Mutating a nanobody against a DUF1797 protein

The target is a DUF1797 domain-containing protein from Lactobacillaceae: MTKSKLMGILNRLIAMLEDESGVEQNRRFEKDGNVACQVTLSQDKETWQLEEYQNNETFSFDDVDLVAIEVYDLLFDN

The starting nanobody, numbered sequentially along its chain, is: EVQLVESGGGLVQPGGSLRLSCAASGFTRPLRGISWVRQAPGKGLEWIGRILNRGLIDYNPSLESLVTISRDNSKNTLYLQMNSLRAEDTATYYCARIDYISRNYYLSGLAYWGQGTTVTVSS

Predicted starting complex, target first:
Amino acid sequence: MTKSKLMGILNRLIAMLEDESGVEQNRRFEKDGNVACQVTLSQDKETWQLEEYQNNETFSFDDVDLVAIEVYDLLFDN
Amino acid sequence: EVQLVESGGGLVQPGGSLRLSCAASGFTRPLRGISWVRQAPGKGLEWIGRILNRGLIDYNPSLESLVTISRDNSKNTLYLQMNSLRAEDTATYYCARIDYISRNYYLSGLAYWGQGTTVTVSS
């Protein structure tokens, strides 16, 4: 049972923040079997980068909520 | 070549209204992540508002009652409607793309600035 699509995205992004390995974290999000975007969290955990594969654009954010909204739109609100 | 061009400025009387346009060219996608900013003569930059992906709009709280941002994707154009204009609204108005989207810093990470369009509010 899927509780919330946005919560699922947030859980994956929060796992990046909670990772203590010291390694730059990234997550790929797929739509219809293809990578729609990749989210990277900087090593210092202050900057999020979103690479949108369909339009070949990259944006930076300082807020996980703003990233989650953009990922949701890319996956579910075409 | 990515380019933003502002237009619609001019002389308007106090209490009047004016709609500014920000036309985009060279972008591979519909307008997204654009801020309106103004600079009064001899003053620093003042953030007016922004439109993010999917039409989410944030306004400077001090200007929210005076302005409305809207978008026409078919024309790749963003609009700034300004109402009840006063002399202090005299400024050059710019639009710029947001490459760094911050919850706290609205003037950071702006790129591809237009040349601006001048609004003069005077009797």
């Amino acid at each position: 049972m899927t509780k919330s699509k946005l919560m699922g995205i947030l859980n994956r992004l929060i796992a990046m923040l909670e990772d203590e390995s010291g390694v730059e974290q990234n997550r790929r999000f797929e739509k219809d079997g293809n990578v729609a975007c990749q989210v990277t969290l900087s090593q210092d955990k202050e900057t999020w980068q979103l690479e949108e594969y369909q339009n070949n654009e990259t944006f930076s954010f300082d807020d996980v909520d703003l990233v989650a909204i953009e990922v949701y739109d890319l996956l579910f609100d075409n | 070549e990515v380019q933003l061009v502002e237009s619609g400025g001019g002389l308007v009387q106090p209490g009047g209204s004016l709609r500014l346009s920000c036309a985009a060219s060279g972008f591979t996608r519909p307008l997204r992540g654009i801020s309106w900013v103004r600079q009064a003569p001899g003053k620093g930059l003042e953030w007016i508002g922004r439109i993010l992906n999917r039409g989410l709009i944030d306004y400077n709280p001090s200007l929210e009652s005076l302005v409305t941002i809207s978008r026409d994707n078919s024309k790749n154009t963003l609009y700034l409607q300004m109402n009840s204009l006063r002399a202090e609204d005299t400024a050059t108005y710019y639009c710029a793309r947001i490459d760094y989207i911050s919850r706290n810093y609205y003037l950071s990470g702006l790129a591809y600035w237009g040349q601006g369009t001048t609004v003069t509010v005077s009797s």

All structures and binding outcomes here are computed predictions, not measurements.

Trial 1 makes I101V in the binder's CDR3. The starting design, our first parent, has no reliable placement on the target, so Ile101 has no contacts we can name. I101V is worth a look because it leaves predicted binding about where it was. The variant, one methylene shorter, is no easier to place, and the parent stays.

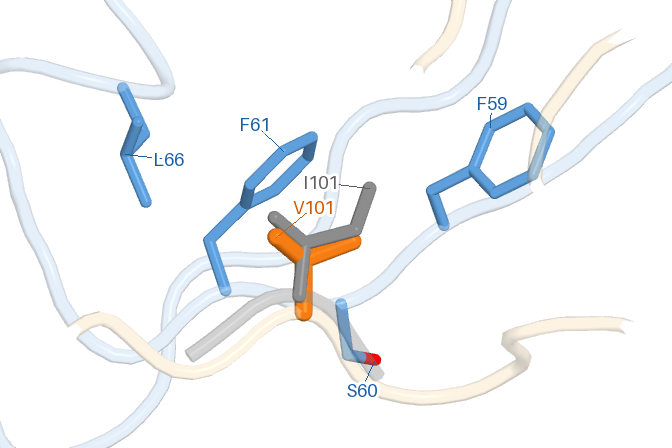
I101V, with the old side chain in gray, the new in orange, and target Phe59, Ser60, Phe61 and Leu66 in blue. These views use one predicted model apiece and draw its polar contacts as dashes; the discussion ignores those that don't recur across predictions.

Trial 2 combines R32G in CDR1 with S102N in CDR3, neither position having known partners. As long as both are included, the binder is expected to underperform the parent. Its pose remains uncertain, so contacts cannot explain the loss, and we cannot assign it to either mutation.

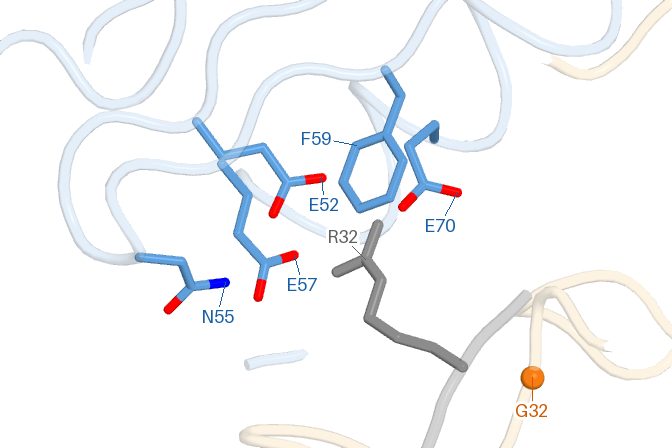
R32G with target Glu52, Asn55, Glu57, Phe59 and Glu70.

Trial 3 exchanges one positive side chain for another with R97K, at a CDR3 position whose contacts are undefined. With R97K in the binder, the prediction is on par with the parent. No dependable pose emerges to distinguish the two side chains, and Arg97 stays.

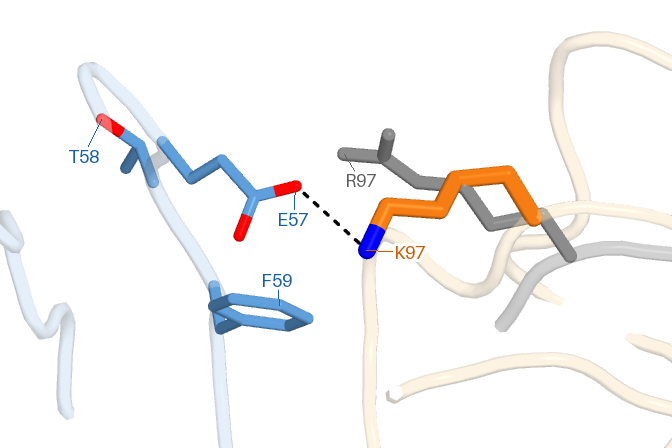
R97K with target Glu57, Thr58 and Phe59.

Trial 4 makes R103S in CDR3, where the arginine has no assignable partner. R103S makes predicted binding little different and is not kept. With neither design settled on the target, this says little about what the charge could do in a formed interface.

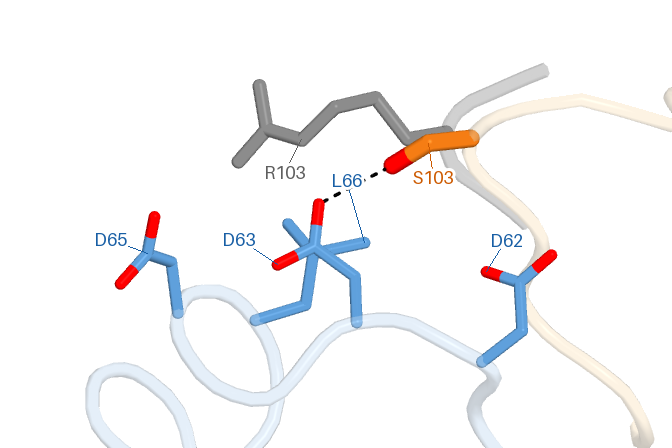
R103S with target Asp62, Asp63, Asp65 and Leu66.

Trial 5 adds an aromatic ring to CDR2 with N53Y and removes one from CDR3 with Y100T. What the old residues touch is unknown. If the pair goes ahead, the parent is predicted to be the better binder. The variant cannot be placed either, leaving the cause open.

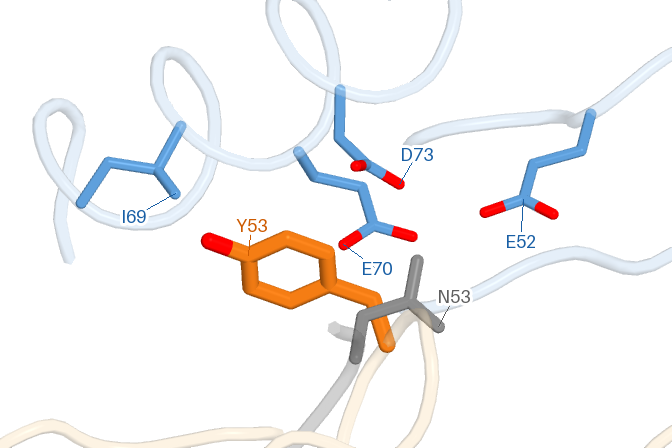
N53Y with target Glu52, Ile69, Glu70 and Asp73.

Trial 6 pairs R32F in CDR1 with N53R in CDR2, again with no parental contacts to go on. The pair is worth a look because it hardly moves predicted binding. It does produce a defined pose, with binder Phe32 against target Phe59 and Glu70, and binder Arg53 in salt bridges with target Glu52 and Glu70. These plausible contacts do not explain the lack of gain, and neither mutation is carried forward.

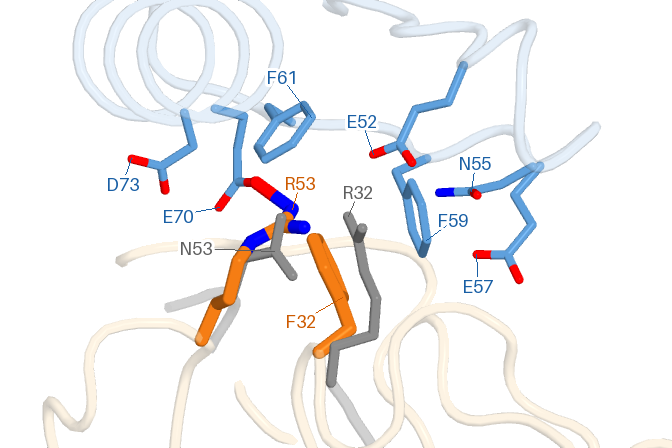
R32F and N53R with target residues including Glu52, Phe59, Glu70 and Asp73.

Trial 7 makes R103K, preserving the charge of a CDR3 residue whose partners are still undefined. As long as R103K is included, the binder is expected to track the parent closely. Like serine here, lysine yields no trustworthy pose, and the parent stands.

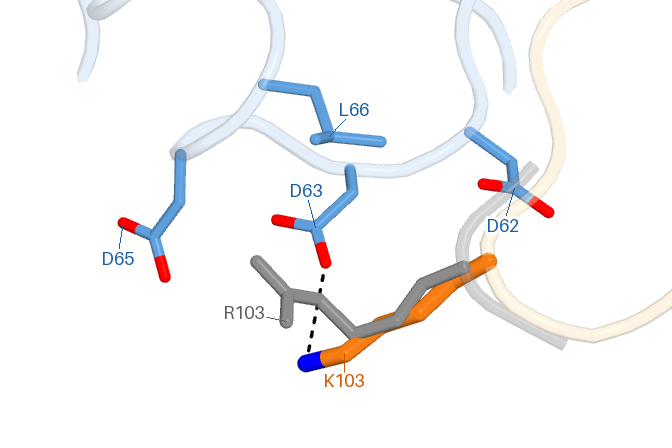
R103K with target Asp62, Asp63, Asp65 and Leu66.

Trial 8 moves one residue along CDR3 for N104R, replacing a neutral amide with no established contacts. With N104R, the nanobody is predicted to bind better than the parent. The complex now has a defined pose, in which binder Arg104 forms a salt bridge with Asp62 in a target loop. A long, positive side chain reaching this acid probably helps anchor CDR3. This variant becomes the parent.

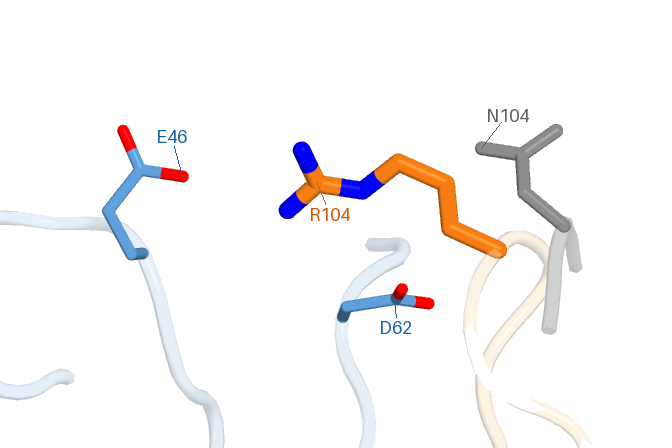
N104R with target Glu46 and Asp62.

Trial 9 makes R97Q in CDR3. In the new parent, Arg97 forms a salt bridge with target Glu57 and lies against Phe59 on the same strand. R97Q makes predicted binding much weaker, and the pose becomes uncertain again. Glutamine is shorter and uncharged, so losing the ion pair, and perhaps the packing, is the likely cause. The earlier, neutral lysine swap kept the charge, though in a parent without a settled pose.

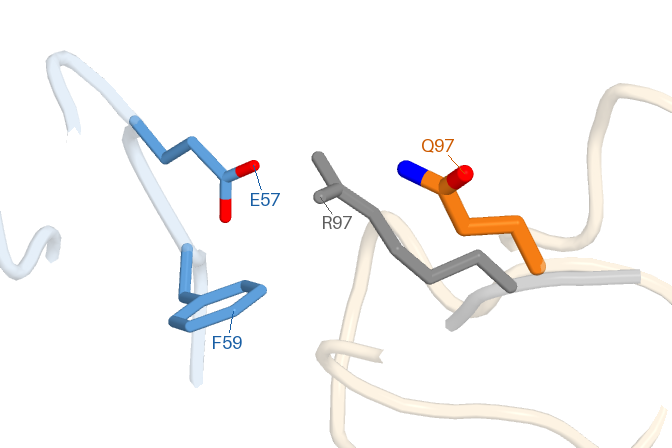
R97Q with target Glu57 and Phe59.

Trial 10 combines Y100Q and R104E in CDR3. Binder Tyr100 rests along target Ser60, Phe61 and Asp62, while Arg104 pairs with that same aspartate. If these mutations go ahead, the parent is predicted to be by far the better binder. No reliable pose survives. Glutamate could repel Asp62 and glutamine lacks the ring's broad surface, but their shares in the loss cannot be separated.

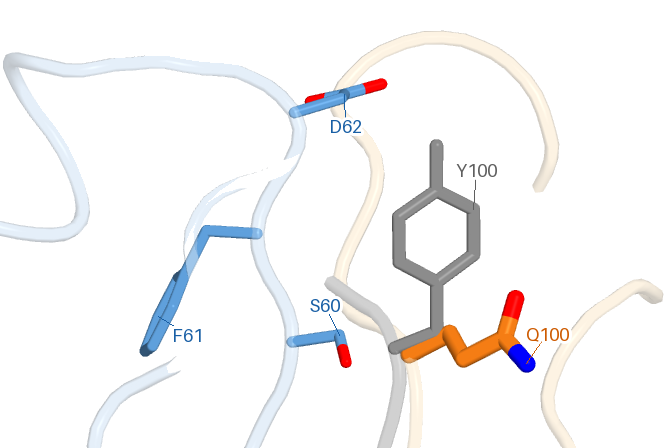
Y100Q with target Ser60, Phe61 and Asp62.

Trial 11 makes R32M in CDR1 and I101R in CDR3. Binder Arg32 bridges target Glu52 and Glu70, while Ile101 touches target Phe61 and makes main-chain hydrogen bonds with Ser60 and Asp62. The pair is worth a look because it severely impairs predicted binding. The variant has no dependable placement. Methionine cannot form the salt bridges, and arginine may fit poorly beside the aromatic ring, so either could be responsible.

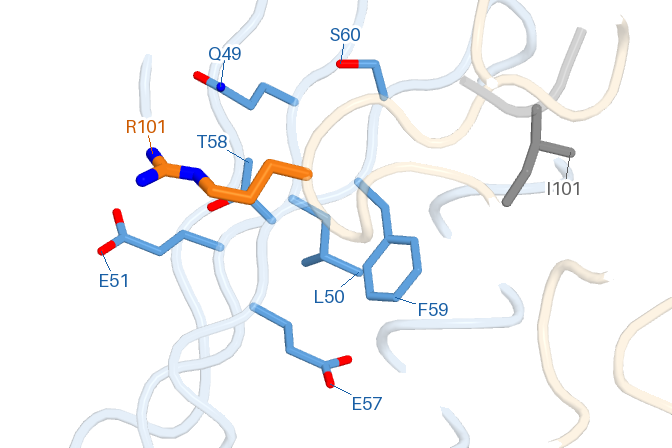
I101R, laid onto the parent's pose, with target residues including Glu51, Glu57, Phe59 and Ser60.

Trial 12 makes R103H in CDR3. Arg103 now forms a salt bridge with target Asp63, leans on Asp63 and Leu66, and hydrogen-bonds through its backbone to Asp62. As long as R103H is included, the binder is expected to underperform the parent. The pose is no longer clear, perhaps because the shorter, mostly neutral histidine cannot maintain the ion pair. Serine and lysine made little difference in the starting design, so this arginine may matter only once the loop is seated.

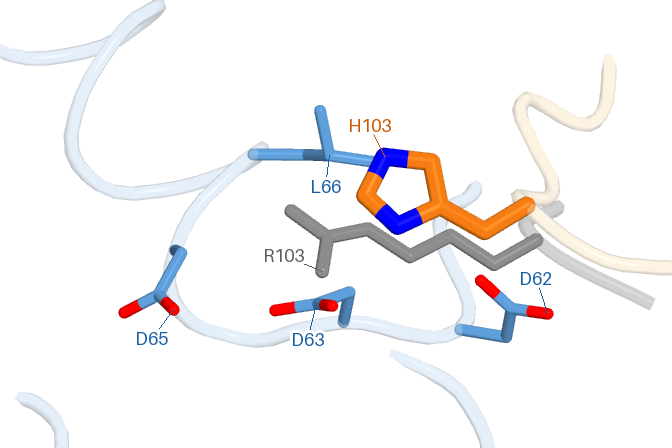
R103H with target Asp62, Asp63, Asp65 and Leu66.

Trial 13 tests Y100T alone, replacing the CDR3 ring that covers target Ser60, Phe61 and Asp62. Y100T makes predicted binding much weaker and leaves the pose unresolved. This time the loss belongs to position 100 itself. A small, branched threonine presumably cannot span the same stretch of target, despite retaining a hydroxyl.

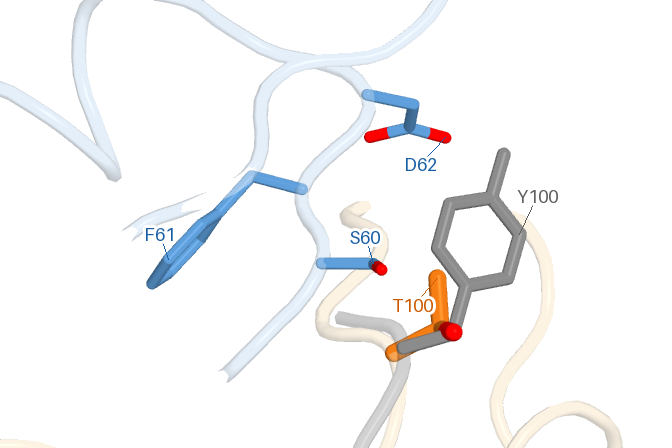
Y100T with target Ser60, Phe61 and Asp62.

Trial 14 pairs N53D with Y100W. In CDR2, Asn53 hydrogen-bonds to Glu70 and Asp73 on a target helix and rests against Glu70, while binder Tyr100 lies over target residues 60 to 62. If the pair goes ahead, the parent is expected to bind far better. The variant cannot be placed with confidence. Aspartate would bring a negative charge beside two acids, and tryptophan may be too bulky, but neither effect is isolated.

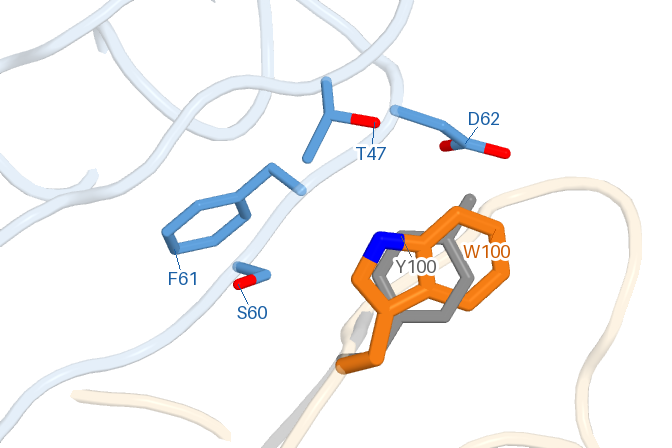
Y100W with target Thr47, Ser60, Phe61 and Asp62.

Trial 15 combines Y100S and R104Y, changing both the CDR3 ring over target residues 60 to 62 and the arginine paired with Asp62. With these in place, the prediction is for a poorer binder than the parent. There is no secure pose to inspect. Lost packing and a lost salt bridge are reasonable suspects, although the contacts do not explain why the drop is smaller than with Y100T alone.

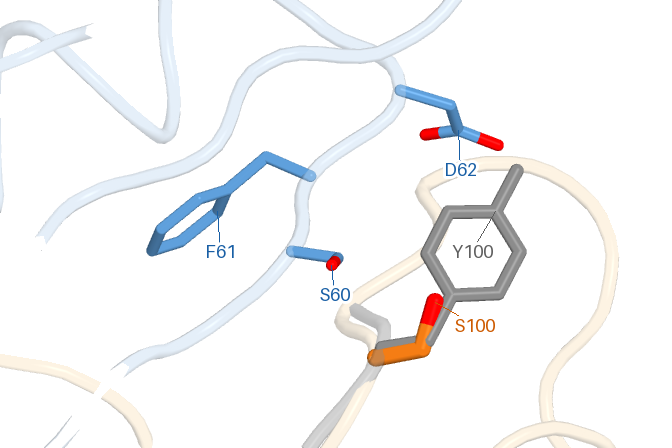
Y100S with target Ser60, Phe61 and Asp62.

Trial 16 reverses a CDR3 charge with D99K. In the parent, which still carries only N104R, Asp99 makes just a main-chain hydrogen bond with target Ser60. D99K is worth a look because it improves predicted binding. Lys99 keeps that bond, adds a salt bridge with target Glu57 and hydrogen-bonds to the backbone of Thr58.

Nearby, binder Tyr100 gains a hydrogen bond to target Asp62. Binder Ile101 and Arg103 lose their backbone bonds to that residue, and Arg103 loses its packing against target Asp63. Putting a complementary charge near Glu57 apparently outweighs these losses, and D99K joins the parent.

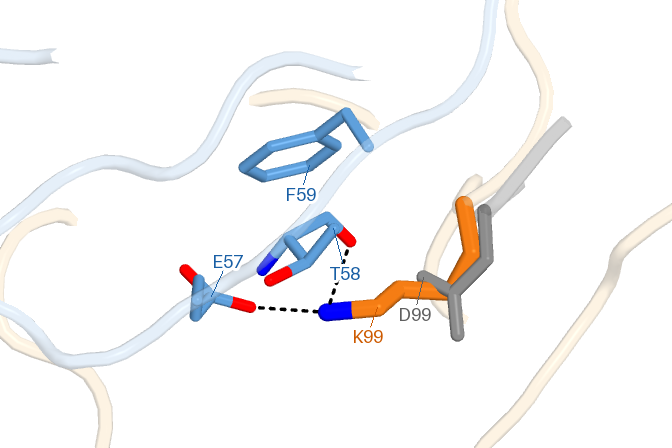
D99K with target Glu57, Thr58 and Phe59.

Trial 17 replaces two glycines, with G33L in CDR1 and G55D in CDR2. Neither touches the target consistently. As long as both mutations are included, the binder is predicted to outbind the parent. Leu33 packs against target Phe59 and Glu70, reaching both strand and helix, whereas Asp55 finds no lasting partner.

Elsewhere, binder Leu56 meets target Ile69, and Ile101 recovers its main-chain bond with target Asp62. Binder Asn53 and Tyr100 give up their packing against target Glu70 and Phe61, respectively. Leucine filling an empty space is the tempting explanation, but an indirect contribution from Asp55 cannot be excluded. Both mutations are carried forward.

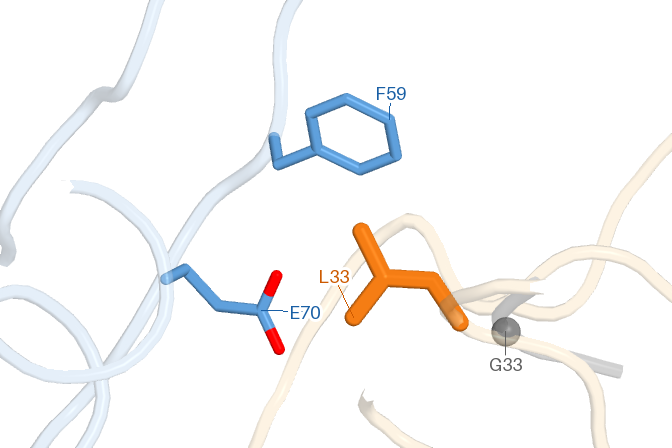
G33L with target Phe59 and Glu70.

Trial 18 makes R54K in CDR2, where Arg54 forms a salt bridge with Asp77 near the target's C terminus. With R54K in the binder, predicted binding is about level with the parent. Lys54 still touches Asp77 but without the salt bridge, suggesting that this particular ion pair is dispensable when a positive charge remains nearby. Arg54 is retained.

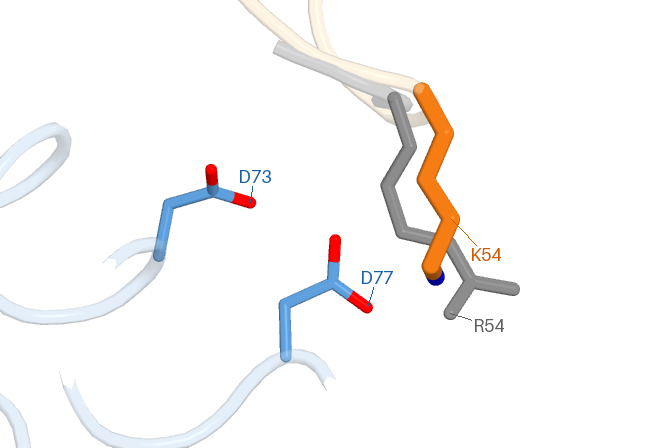
R54K with target Asp73 and Asp77.

Trial 19 makes I101E in CDR3. Ile101 now nestles among target Phe59, Phe61 and Leu66, with its main chain bonded to those of Ser60 and Asp62. I101E makes predicted binding much weaker. Glu101 keeps the backbone bonds and still meets Phe61 and Leu66, but loses Phe59. Binder Leu56 also leaves target Ile69, while Tyr100 regains target Phe61. The likely cost is burying a carboxylate in a hydrophobic patch on an already acidic face. That would fit the neutral result with valine and the loss with the arginine-containing pair, though neither is a clean comparison.

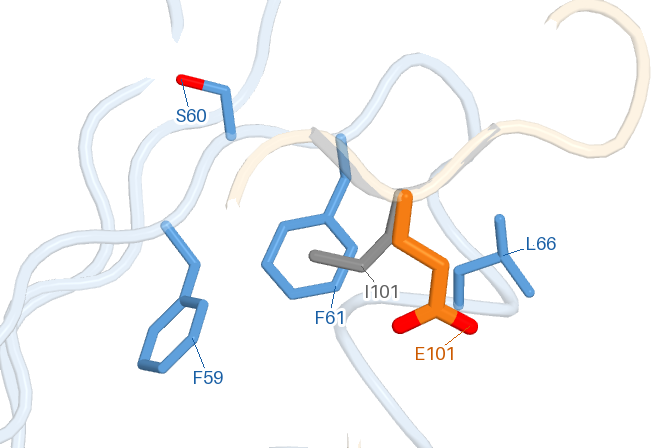
I101E with target Phe59, Ser60, Phe61 and Leu66.

The best design overall comes from trial 17. It carries G33L, G55D, D99K and N104R, has a confidently modelled interface, and is predicted to bind far better than the start: EVQLVESGGGLVQPGGSLRLSCAASGFTRPLRLISWVRQAPGKGLEWIGRILNRDLIDYNPSLESLVTISRDNSKNTLYLQMNSLRAEDTATYYCARIKYISRRYYLSGLAYWGQGTTVTVSS

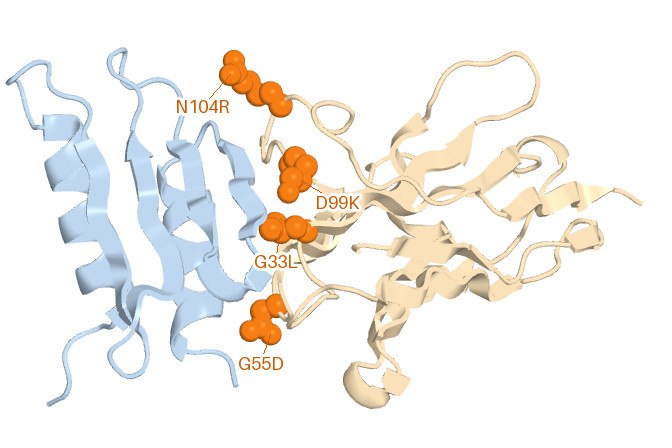
The whole final complex, with the target in pale blue, the binder in pale orange and the side chains that differ from the start as orange spheres.

The predictions favor a binder that lays CDR3 along the target strand from Glu57 to Phe61 and into the following loop, with main-chain hydrogen bonds from binder positions 99 and 101. They favor positive side chains at binder 97 and 99 for target Glu57, and arginine at 103 for target Asp63. Arginine at binder 104 also helps, although its salt bridge to Asp62 is not among the final contacts. Between these charges, position 100 does best with tyrosine over target Ser60 and Asp62, and position 101 with a hydrophobic side chain against target Phe59, Phe61 and Leu66.

The other loops extend the modelled interface. In CDR1, Thr28 meets target Gln54 and Asn55, Arg29 pairs with Asp73, and Arg32 pairs with Glu52 and Glu70, while Leu33 packs against Phe59 and Glu70. In CDR2, Asn53 hydrogen-bonds to target Glu70 and Leu56 rests on Ile69. None of these binder positions is tested alone. Position 54, facing target Asp77, accepts either arginine or lysine.

Once the binder is seated, the predictions argue against removing the charge at 97 or 103, shrinking Tyr100, or putting an acid at 101. Paired mutations also cast doubt on acids at 53 and 104, and on arginine at 101. Overall, they favor positive charge facing the target's acids and nonpolar side chains on the hydrophobic patch between them.